# Mutating a minibinder against a Paenibacillus histidine phosphatase family protein

Target, a histidine phosphatase family protein from Paenibacillus: MDDTATIGLIRHGITDWNVQNRAQGRSDIPLNAEGRQQAQRIAERLKKESWEIIISSPLIRARATARIIAEEISVLDIMEDQRICEIDCGHIEGTTEEERLVSWGHSWRELDLGMERYEDVAERGAQFLEEWNCPLFNCTEHL

Starting binder: MKIRFRYEDFKFEQVEVKEYRENGRRRLYLRRLNEDGSEVEIEIDDDGNIYVDSDDDDDDDDLLNILGNFSVFVMKRSR

Folding the sequences together gives this model.
């Protein structure tokens, strides 16, 4: 029996650090006014379908985005899961590209600056999908 | 690895997820619905170890980058 589910993937609304081109990572930067408006527009789009579950990174920009959406699509609970946090940017958090070039040179991407490895982001994302597959598939084997 | 931050790409993407079994292993098959149909297969062995596989190594980076860049998920069953 083929069980299928649809997942909507939503990037948080814009923050002032997005506007400034600063790496955010795990820094807890809130949505700006435009970011809240972006979340409202996505919520209006999502109202056209019957969504059952909403899950958010614990970072405030993601939680605020999810809250705006949840209010519009009438989902009562927002689940939080740290496995879908944005990549940890390590030592480059808060910096612009220009600042990184001054600090570490043109080859800064090759340096060990404490950034989370991309493979680890993928692995925790896959674990998240595996854990949440049972509610999506209505499959008793996973219960 | 490429880290992309695109201001005008405040995005909503839909992904179809299917589960199937092969030789006692569970596999989750993910296919993008809103773009070029990039596909990722996730294998879970009998010990619960998770392996991510893609048909195209370059597309593998794009889909895995998306998993790291999206931070709010809405879900519904398809039927």
């Amino acid at each position: 029996m083929d069980d299928t589910a649809t997942i909507g993937l939503i990037r948080h609304g814009i923050t002032d650090w997005n506007v400034q081109n600063r790496a955010q990572g795990r820094s807890d930067i809130p949505l700006n006014a435009e970011g809240r408006q972006q979340a409202q527009r996505i919520a209006e789009r999502l109202k056209k379908e019957s969504w059952e579950i909403i899950i958010s990174s614990p970072l405030i920009r993601a939680r605020a985005t999810a809250r705006i959406i949840a209010e519009e699509i009438s989902v009562l609970d927002i689940m939080e899961d740290q496995r879908i946090c944005e990549i940890d940017c390590g030592h480059i958090e808060g910096t612009t590209e220009e600042e990184r070039l001054v600090s570490w040179g043109h080859s800064w991407r090759e340096l060990d600056l404490g950034m989370e490895r991309y493979e680890d982001v993928a692995e925790r994302g896959a674990q998240f999908l595996e854990e949440w597959n049972c509610p999506l598939f209505n499959c008793t084997e996973h219960l | 690895m490429k880290i992309r931050f695109r201001y005008e790409d405040f995005k909503f993407e839909q992904v179809e997820v299917k589960e199937y079994r092969e030789n006692g292993r569970r596999r989750l098959y993910l296919r993008r619905l809103n773009e070029d149909g990039s596909e990722v297969e996730i294998e879970i062995d009998d010990d619960g170890n998770i392996y991510v596989d893609s048909d195209d190594d370059d597309d593998d980076d794009d889909l895995l980058n998306i998993l790291g860049n999206f931070s709010v998920f809405v879900m519904k069953r398809s039927r």

All structures and binding effects described here were predicted by computation, not measured.

## The binder's strands and helix

The first variant put arginine in place of both Lys2 and Lys76 of the binder and, assessed against the target, showed essentially no change in predicted affinity. Position 2 had no stable contact either way. Arg76, on the fifth strand, kept lysine's positive charge, its salt bridge to target Glu49 and its backbone hydrogen bond to target Thr6. The starting design remained the incumbent.

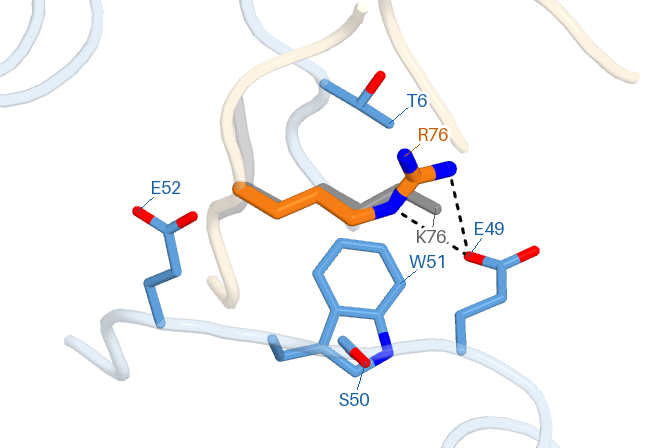
Arginine in place of binder Lys76, old side chain gray and new orange, with target Thr6, Glu49 and Trp51 among the blue residues. The close-ups each come from a single predicted structure, whose polar contacts are dashed; only those that persist from model to model count as bonds in the text.

A quick pass on leucine in place of Phe12 and tyrosine in place of Leu28 suggested weaker modelled binding. Binder Phe12 had rested against target Gly8, Ile10, Arg45 and Leu46, and binder Leu28 against target Glu130. The variant could not be placed reliably, so neither mutation could be singled out, and both were dropped.

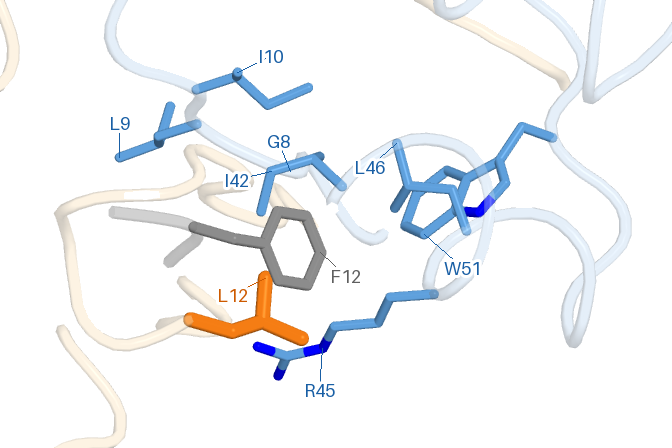
Leucine in place of binder Phe12, overlaid on the earlier pose near target Gly8, Ile10, Arg45 and Leu46.

Carrying serine in place of Asp61 and asparagine in place of Ile66, the binder was predicted to bind like the incumbent, which stayed. These helix positions had offered little to lose: Ile66 only grazed target Leu9, and neither Asp61 nor the replacements held a lasting contact.

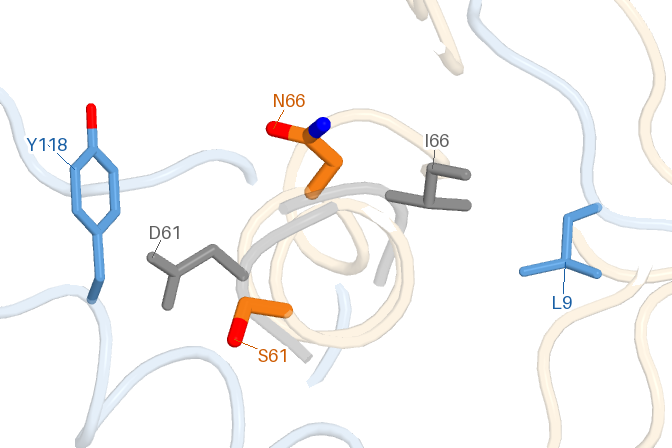
Asparagine in place of binder Ile66 and serine in place of Asp61, with target Leu9 and Tyr118.

## The fifth strand and its flanking loops

With phenylalanine in place of Met75 and isoleucine in place of Ser78, the binder was expected to form its complex less readily, and the pair was discarded. Phe75 kept methionine's hydrophobic neighbours, including target Ile7, Phe128 and Trp132, and added target Ile53. Ile78 touched target Thr4 and Ala5 but lost serine's hydrogen bonds to target Thr4 and Thr6. Losing that polar anchor was a plausible cause, though the rigid ring at 75 may also have fitted poorly.

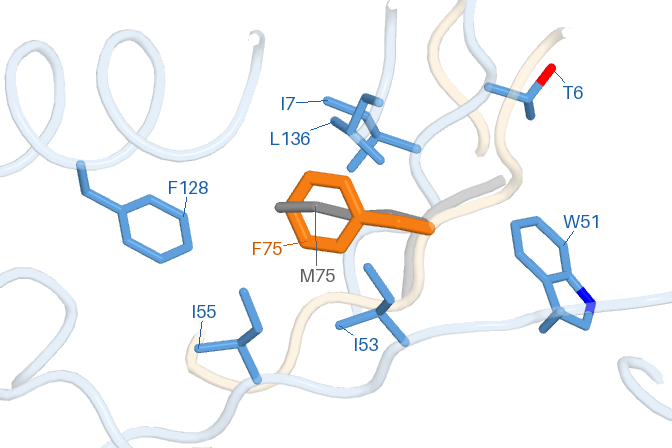
Phenylalanine in place of binder Met75, among target Ile7, Ile53, Ile55 and Phe128.

For valine in place of Leu64 and alanine in place of Phe73, the computed binding call was an improvement. Val64 drew back from target Ala122. Ala73 kept the backbone hydrogen bond to target Ile55 and contact with target Phe128, but gave up target Ile7, Leu9 and Ile84. Binder Phe70, formerly against target Leu9, Ile10 and Arg11, now lay against target Leu9, Ile84, Gly125 and Phe128. Removing one ring may have let another settle into that hydrophobic site, although neither mutation was tested alone. This variant became the incumbent.

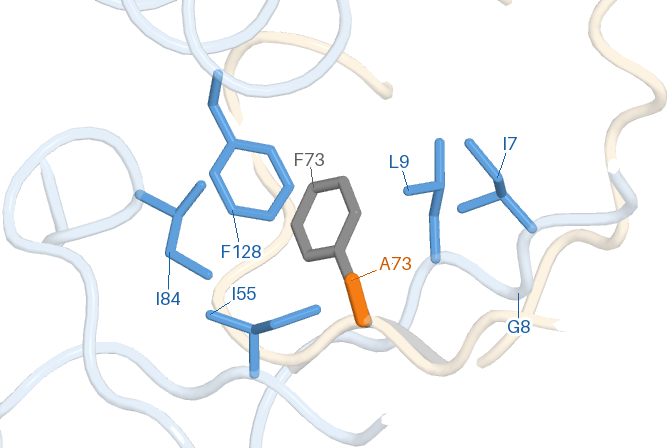
Alanine in place of binder Phe73, with target Ile7, Leu9, Ile55, Ile84 and Phe128.

What leucine in place of Phe5 and tryptophan in place of Phe70 produced was weaker predicted binding. Binder position 5 lost its contact with target Tyr118. Trp70 lay against target Leu9, Ile10 and Arg11, leaving the site around target Ile84 and Phe128, perhaps because its double ring was too large. The incumbent stood.

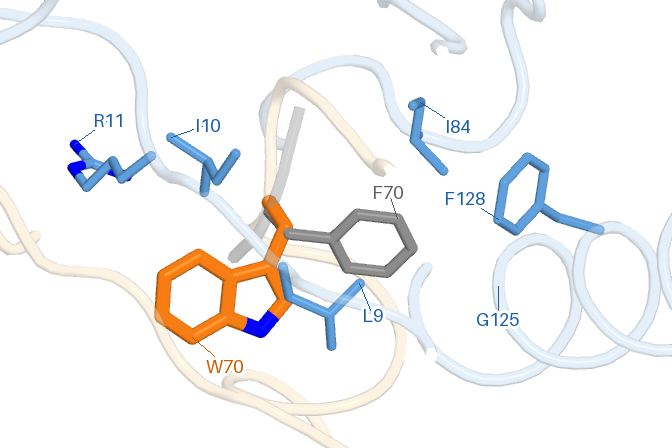
Tryptophan in place of binder Phe70, with target Leu9, Arg11, Ile84 and Phe128.

The variant with valine in place of Phe12 and histidine in place of Lys76 showed a loss in predicted affinity and was set aside. The short Val12 reached only target Ile42, missing the ring's former partners. His76 stayed beside target Trp51 but lost the salt bridge to target Glu49 and the backbone bond to target Thr6. Shorter and mostly uncharged, histidine was probably a poor substitute opposite an acid.

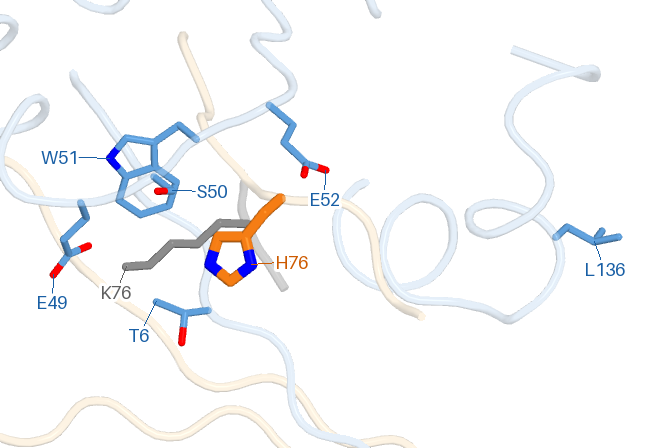
Histidine in place of binder Lys76, with target Thr6, Glu49, Trp51 and Glu52.

## The surface facing target residues 123 to 130

A quick pass on leucine in place of Asp46 and tyrosine in place of Phe70 pointed to poorer modelled binding, so neither was kept. Leu46 made fuller contact with target Glu130. Tyr70, like tryptophan before it, left target Ile84, Gly125 and Phe128 for target Ile10 and Arg11. The cost of burying a hydroxyl among nonpolar groups could explain that move.

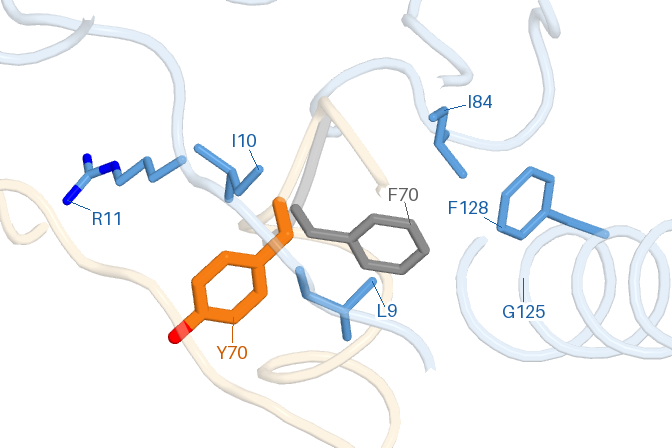
Tyrosine in place of binder Phe70, with target Ile10, Arg11, Ile84 and Phe128.

Carrying leucine in place of Asp46 and phenylalanine in place of Gly48, the binder was predicted to bind worse than the incumbent. Leu46 again met target Glu130, and binder Arg26 again lost its hydrogen bond to that residue's backbone. Gly48 had brushed target Glu123, Ala126 and Gln127, whereas Phe48 found no stable partner, possibly for lack of room against the helix. Both mutations were dropped.

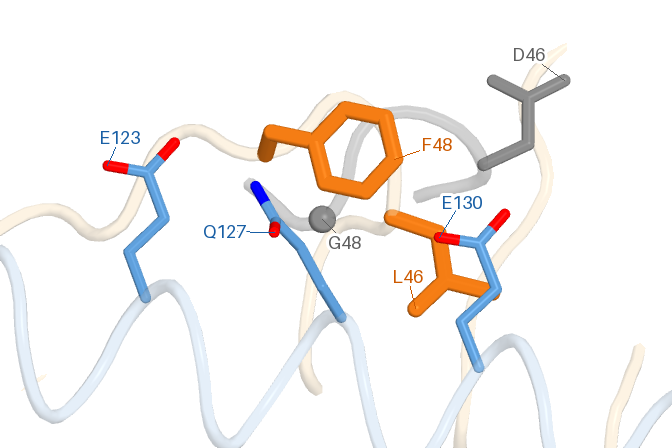
Phenylalanine in place of binder Gly48 and leucine in place of Asp46, with target Glu123, Gln127 and Glu130.

Given phenylalanine in place of Leu30 and glutamate in place of Ala73, the binder was expected to form its complex far less readily. No dependable bound arrangement emerged. Leu30 had only skimmed target Leu129, while Ala73 had sat against target Phe128. A charge in that hydrophobic spot was a likely liability, though added bulk at 30 could have contributed. The incumbent was retained.

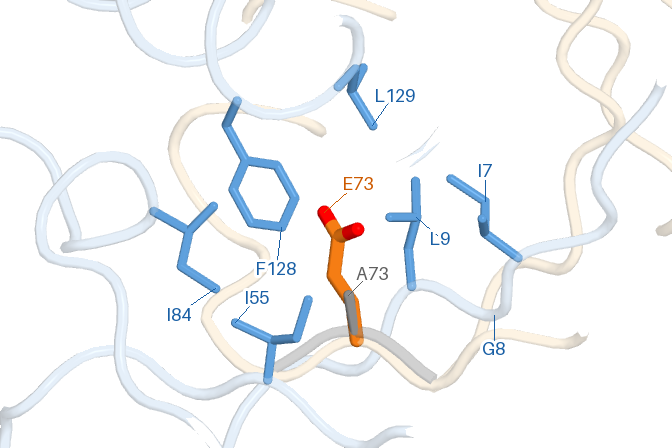
Glutamate in place of binder Ala73, with target Leu9, Ile55, Ile84 and Phe128.

## Along the target's first strand

For glutamate in place of Arg6, arginine in place of Lys76 and asparagine in place of Ser78, the computed binding call was a gain over the incumbent. Binder Glu6 had no persistent contact in this model, and Arg76 preserved the salt bridge to target Glu49. Asn78 kept serine's hydrogen bonds to target Thr4 and Thr6, and also touched target Ala5 and hydrogen-bonded to its backbone. Since Arg76 had appeared in a neutral variant, the amide was an attractive but unproven explanation. All three mutations were carried forward.

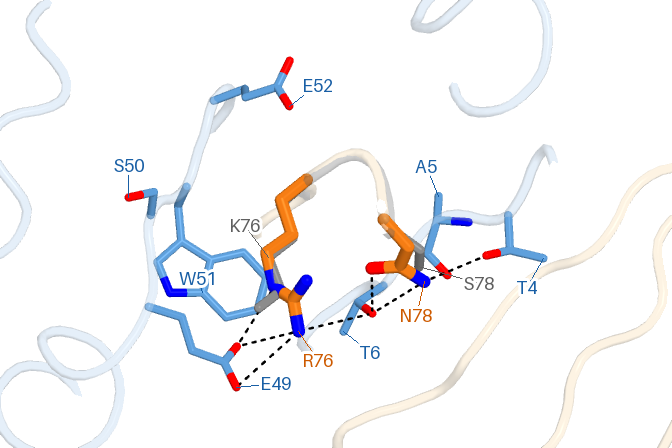
Arginine in place of binder Lys76 and asparagine in place of Ser78, with target Thr4, Ala5, Thr6 and Glu49.

What isoleucine in place of Val15 and valine in place of Leu30 produced was tighter predicted binding. Ile15 kept the backbone bond to target Ile7 and added packing against target Ile7 and Leu9, while Val30 lost a marginal contact with target Leu129. Isoleucine's extra carbon plausibly filled a hydrophobic gap, though the two effects were not separated. This variant became the incumbent.

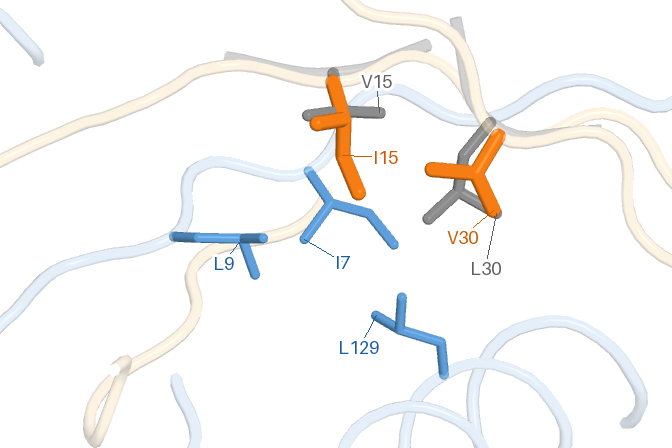
Isoleucine in place of binder Val15 and valine in place of Leu30, with target Ile7, Leu9 and Leu129.

## The binder's first strand and N-terminal loop

The variant with leucine in place of Phe12 and phenylalanine in place of Asp60 showed lower computed affinity and was not kept. Leu12 retained the ring's partners and added target Ile42, while position 60 had no stable contact before or after. Binder Gln14 lost touch with target Thr6, and binder Ile50 with target Ala122, but contacts at the mutated sites did not explain the result.

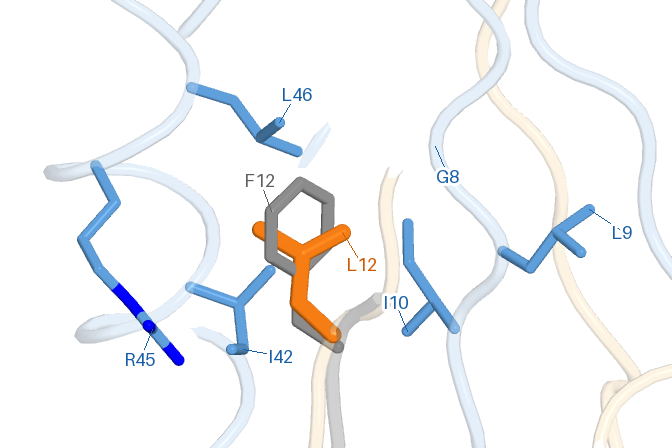
Leucine in place of binder Phe12, with target Gly8, Ile10, Ile42, Arg45 and Leu46.

A quick pass on leucine in place of Phe12, now with phenylalanine in place of Leu63, also indicated weaker modelled binding. Phe63 merely grazed target Leu9, and Leu12 had the same neighbours as in the previous variant. The repeated loss suggested that leucine reached this patch without filling it as well as a broad aromatic ring. The incumbent stayed.

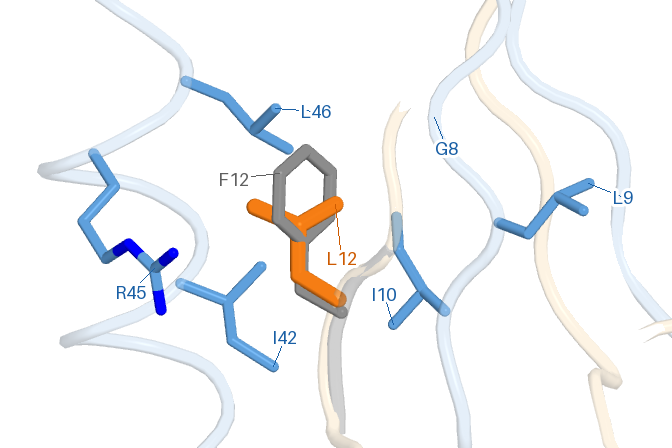
Leucine in place of binder Phe12, beside target Leu9, Ile10, Ile42 and Leu46.

Carrying tyrosine in place of Phe5, glutamine in place of Glu8 and alanine in place of Asp46, the binder was predicted to bind far worse than the incumbent. Its pose changed: position 5 left target Ile87, Ile92 and Met115 for target Leu9, neutral Gln8 lost the salt bridge to target Arg11, and Ala46 only brushed target Glu123. Disturbing a hydrophobic anchor and a charge pair together may have released the loop. None of these mutations was kept.

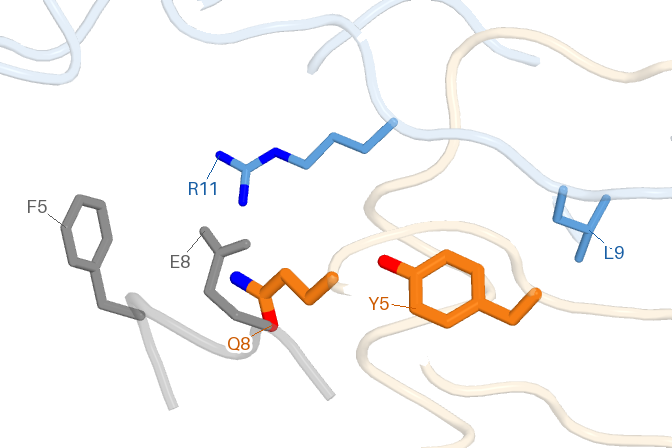
Tyrosine in place of binder Phe5 and glutamine in place of Glu8, with the old binder overlaid on the new pose near target Leu9 and Arg11.

When leucine in place of Phe12 and tyrosine in place of Leu28 were tried on this later incumbent, the complex was expected to form far less readily. The binder shifted, leaving Leu12 without a lasting partner. Tyr28 kept target Glu130 but lost target Leu129 and Asn133. Both sites may have helped hold the binder in register, and the pair was again rejected.

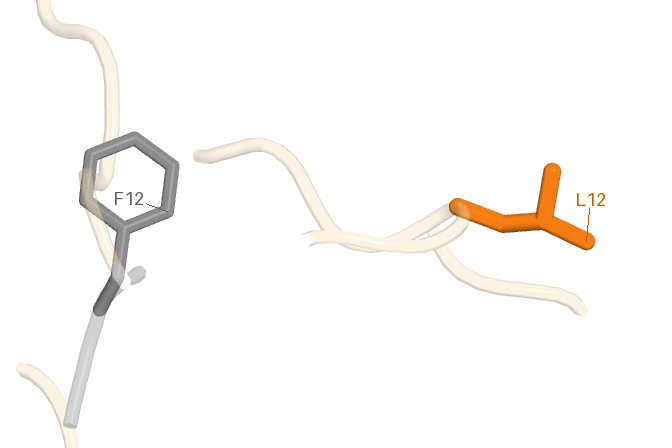
Leucine in place of binder Phe12, with the old binder overlaid on the new pose and no target residue near enough to draw.

## The whole interface

The best design was the variant that introduced Ile15 and Val30, which also carried Glu6, Val64, Ala73, Arg76 and Asn78. It was predicted to bind far better than the starting design. Its interface was modelled with confidence and included a salt bridge from binder Glu6 to target Arg109.

Final binder: MKIRFEYEDFKFEQIEVKEYRENGRRRLYVRRLNEDGSEVEIEIDDDGNIYVDSDDDDDDDDLVNILGNFSVAVMRRNR

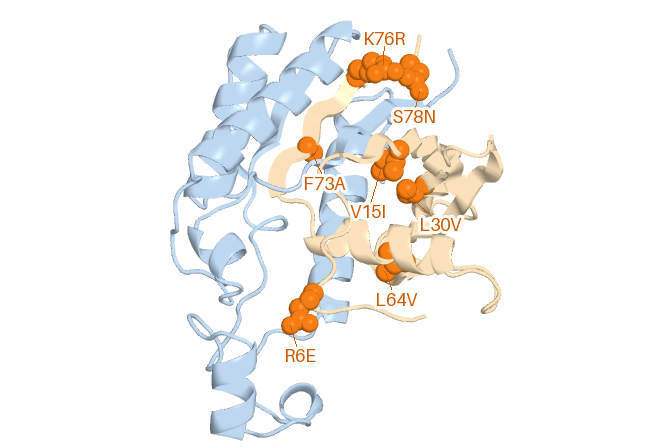
The final complex, target pale blue and binder pale orange, with side chains that differ from the start as orange spheres.

The predictions favored a binder whose first and fifth strands paired with the target's backbone, with hydrophobic Ile15, Val72, Val74 and Met75 packed alongside. They favored phenylalanine at binder positions 12 and 70, and a small residue at 73, which apparently left room for Phe70. Around that core, the preferred designs had lysine or arginine at 76 facing target Glu49, a hydrogen-bonding side chain at 78, a nonpolar ring at 5 and an acid at 8 facing target Arg11.

They disfavored variants with smaller aliphatic residues at binder position 12, larger or more polar rings at 70, glutamate at 73, histidine at 76, isoleucine at 78, tyrosine at 28 or a replacement for Asp46. Because mutations always came in groups, each single-position preference remained an inference.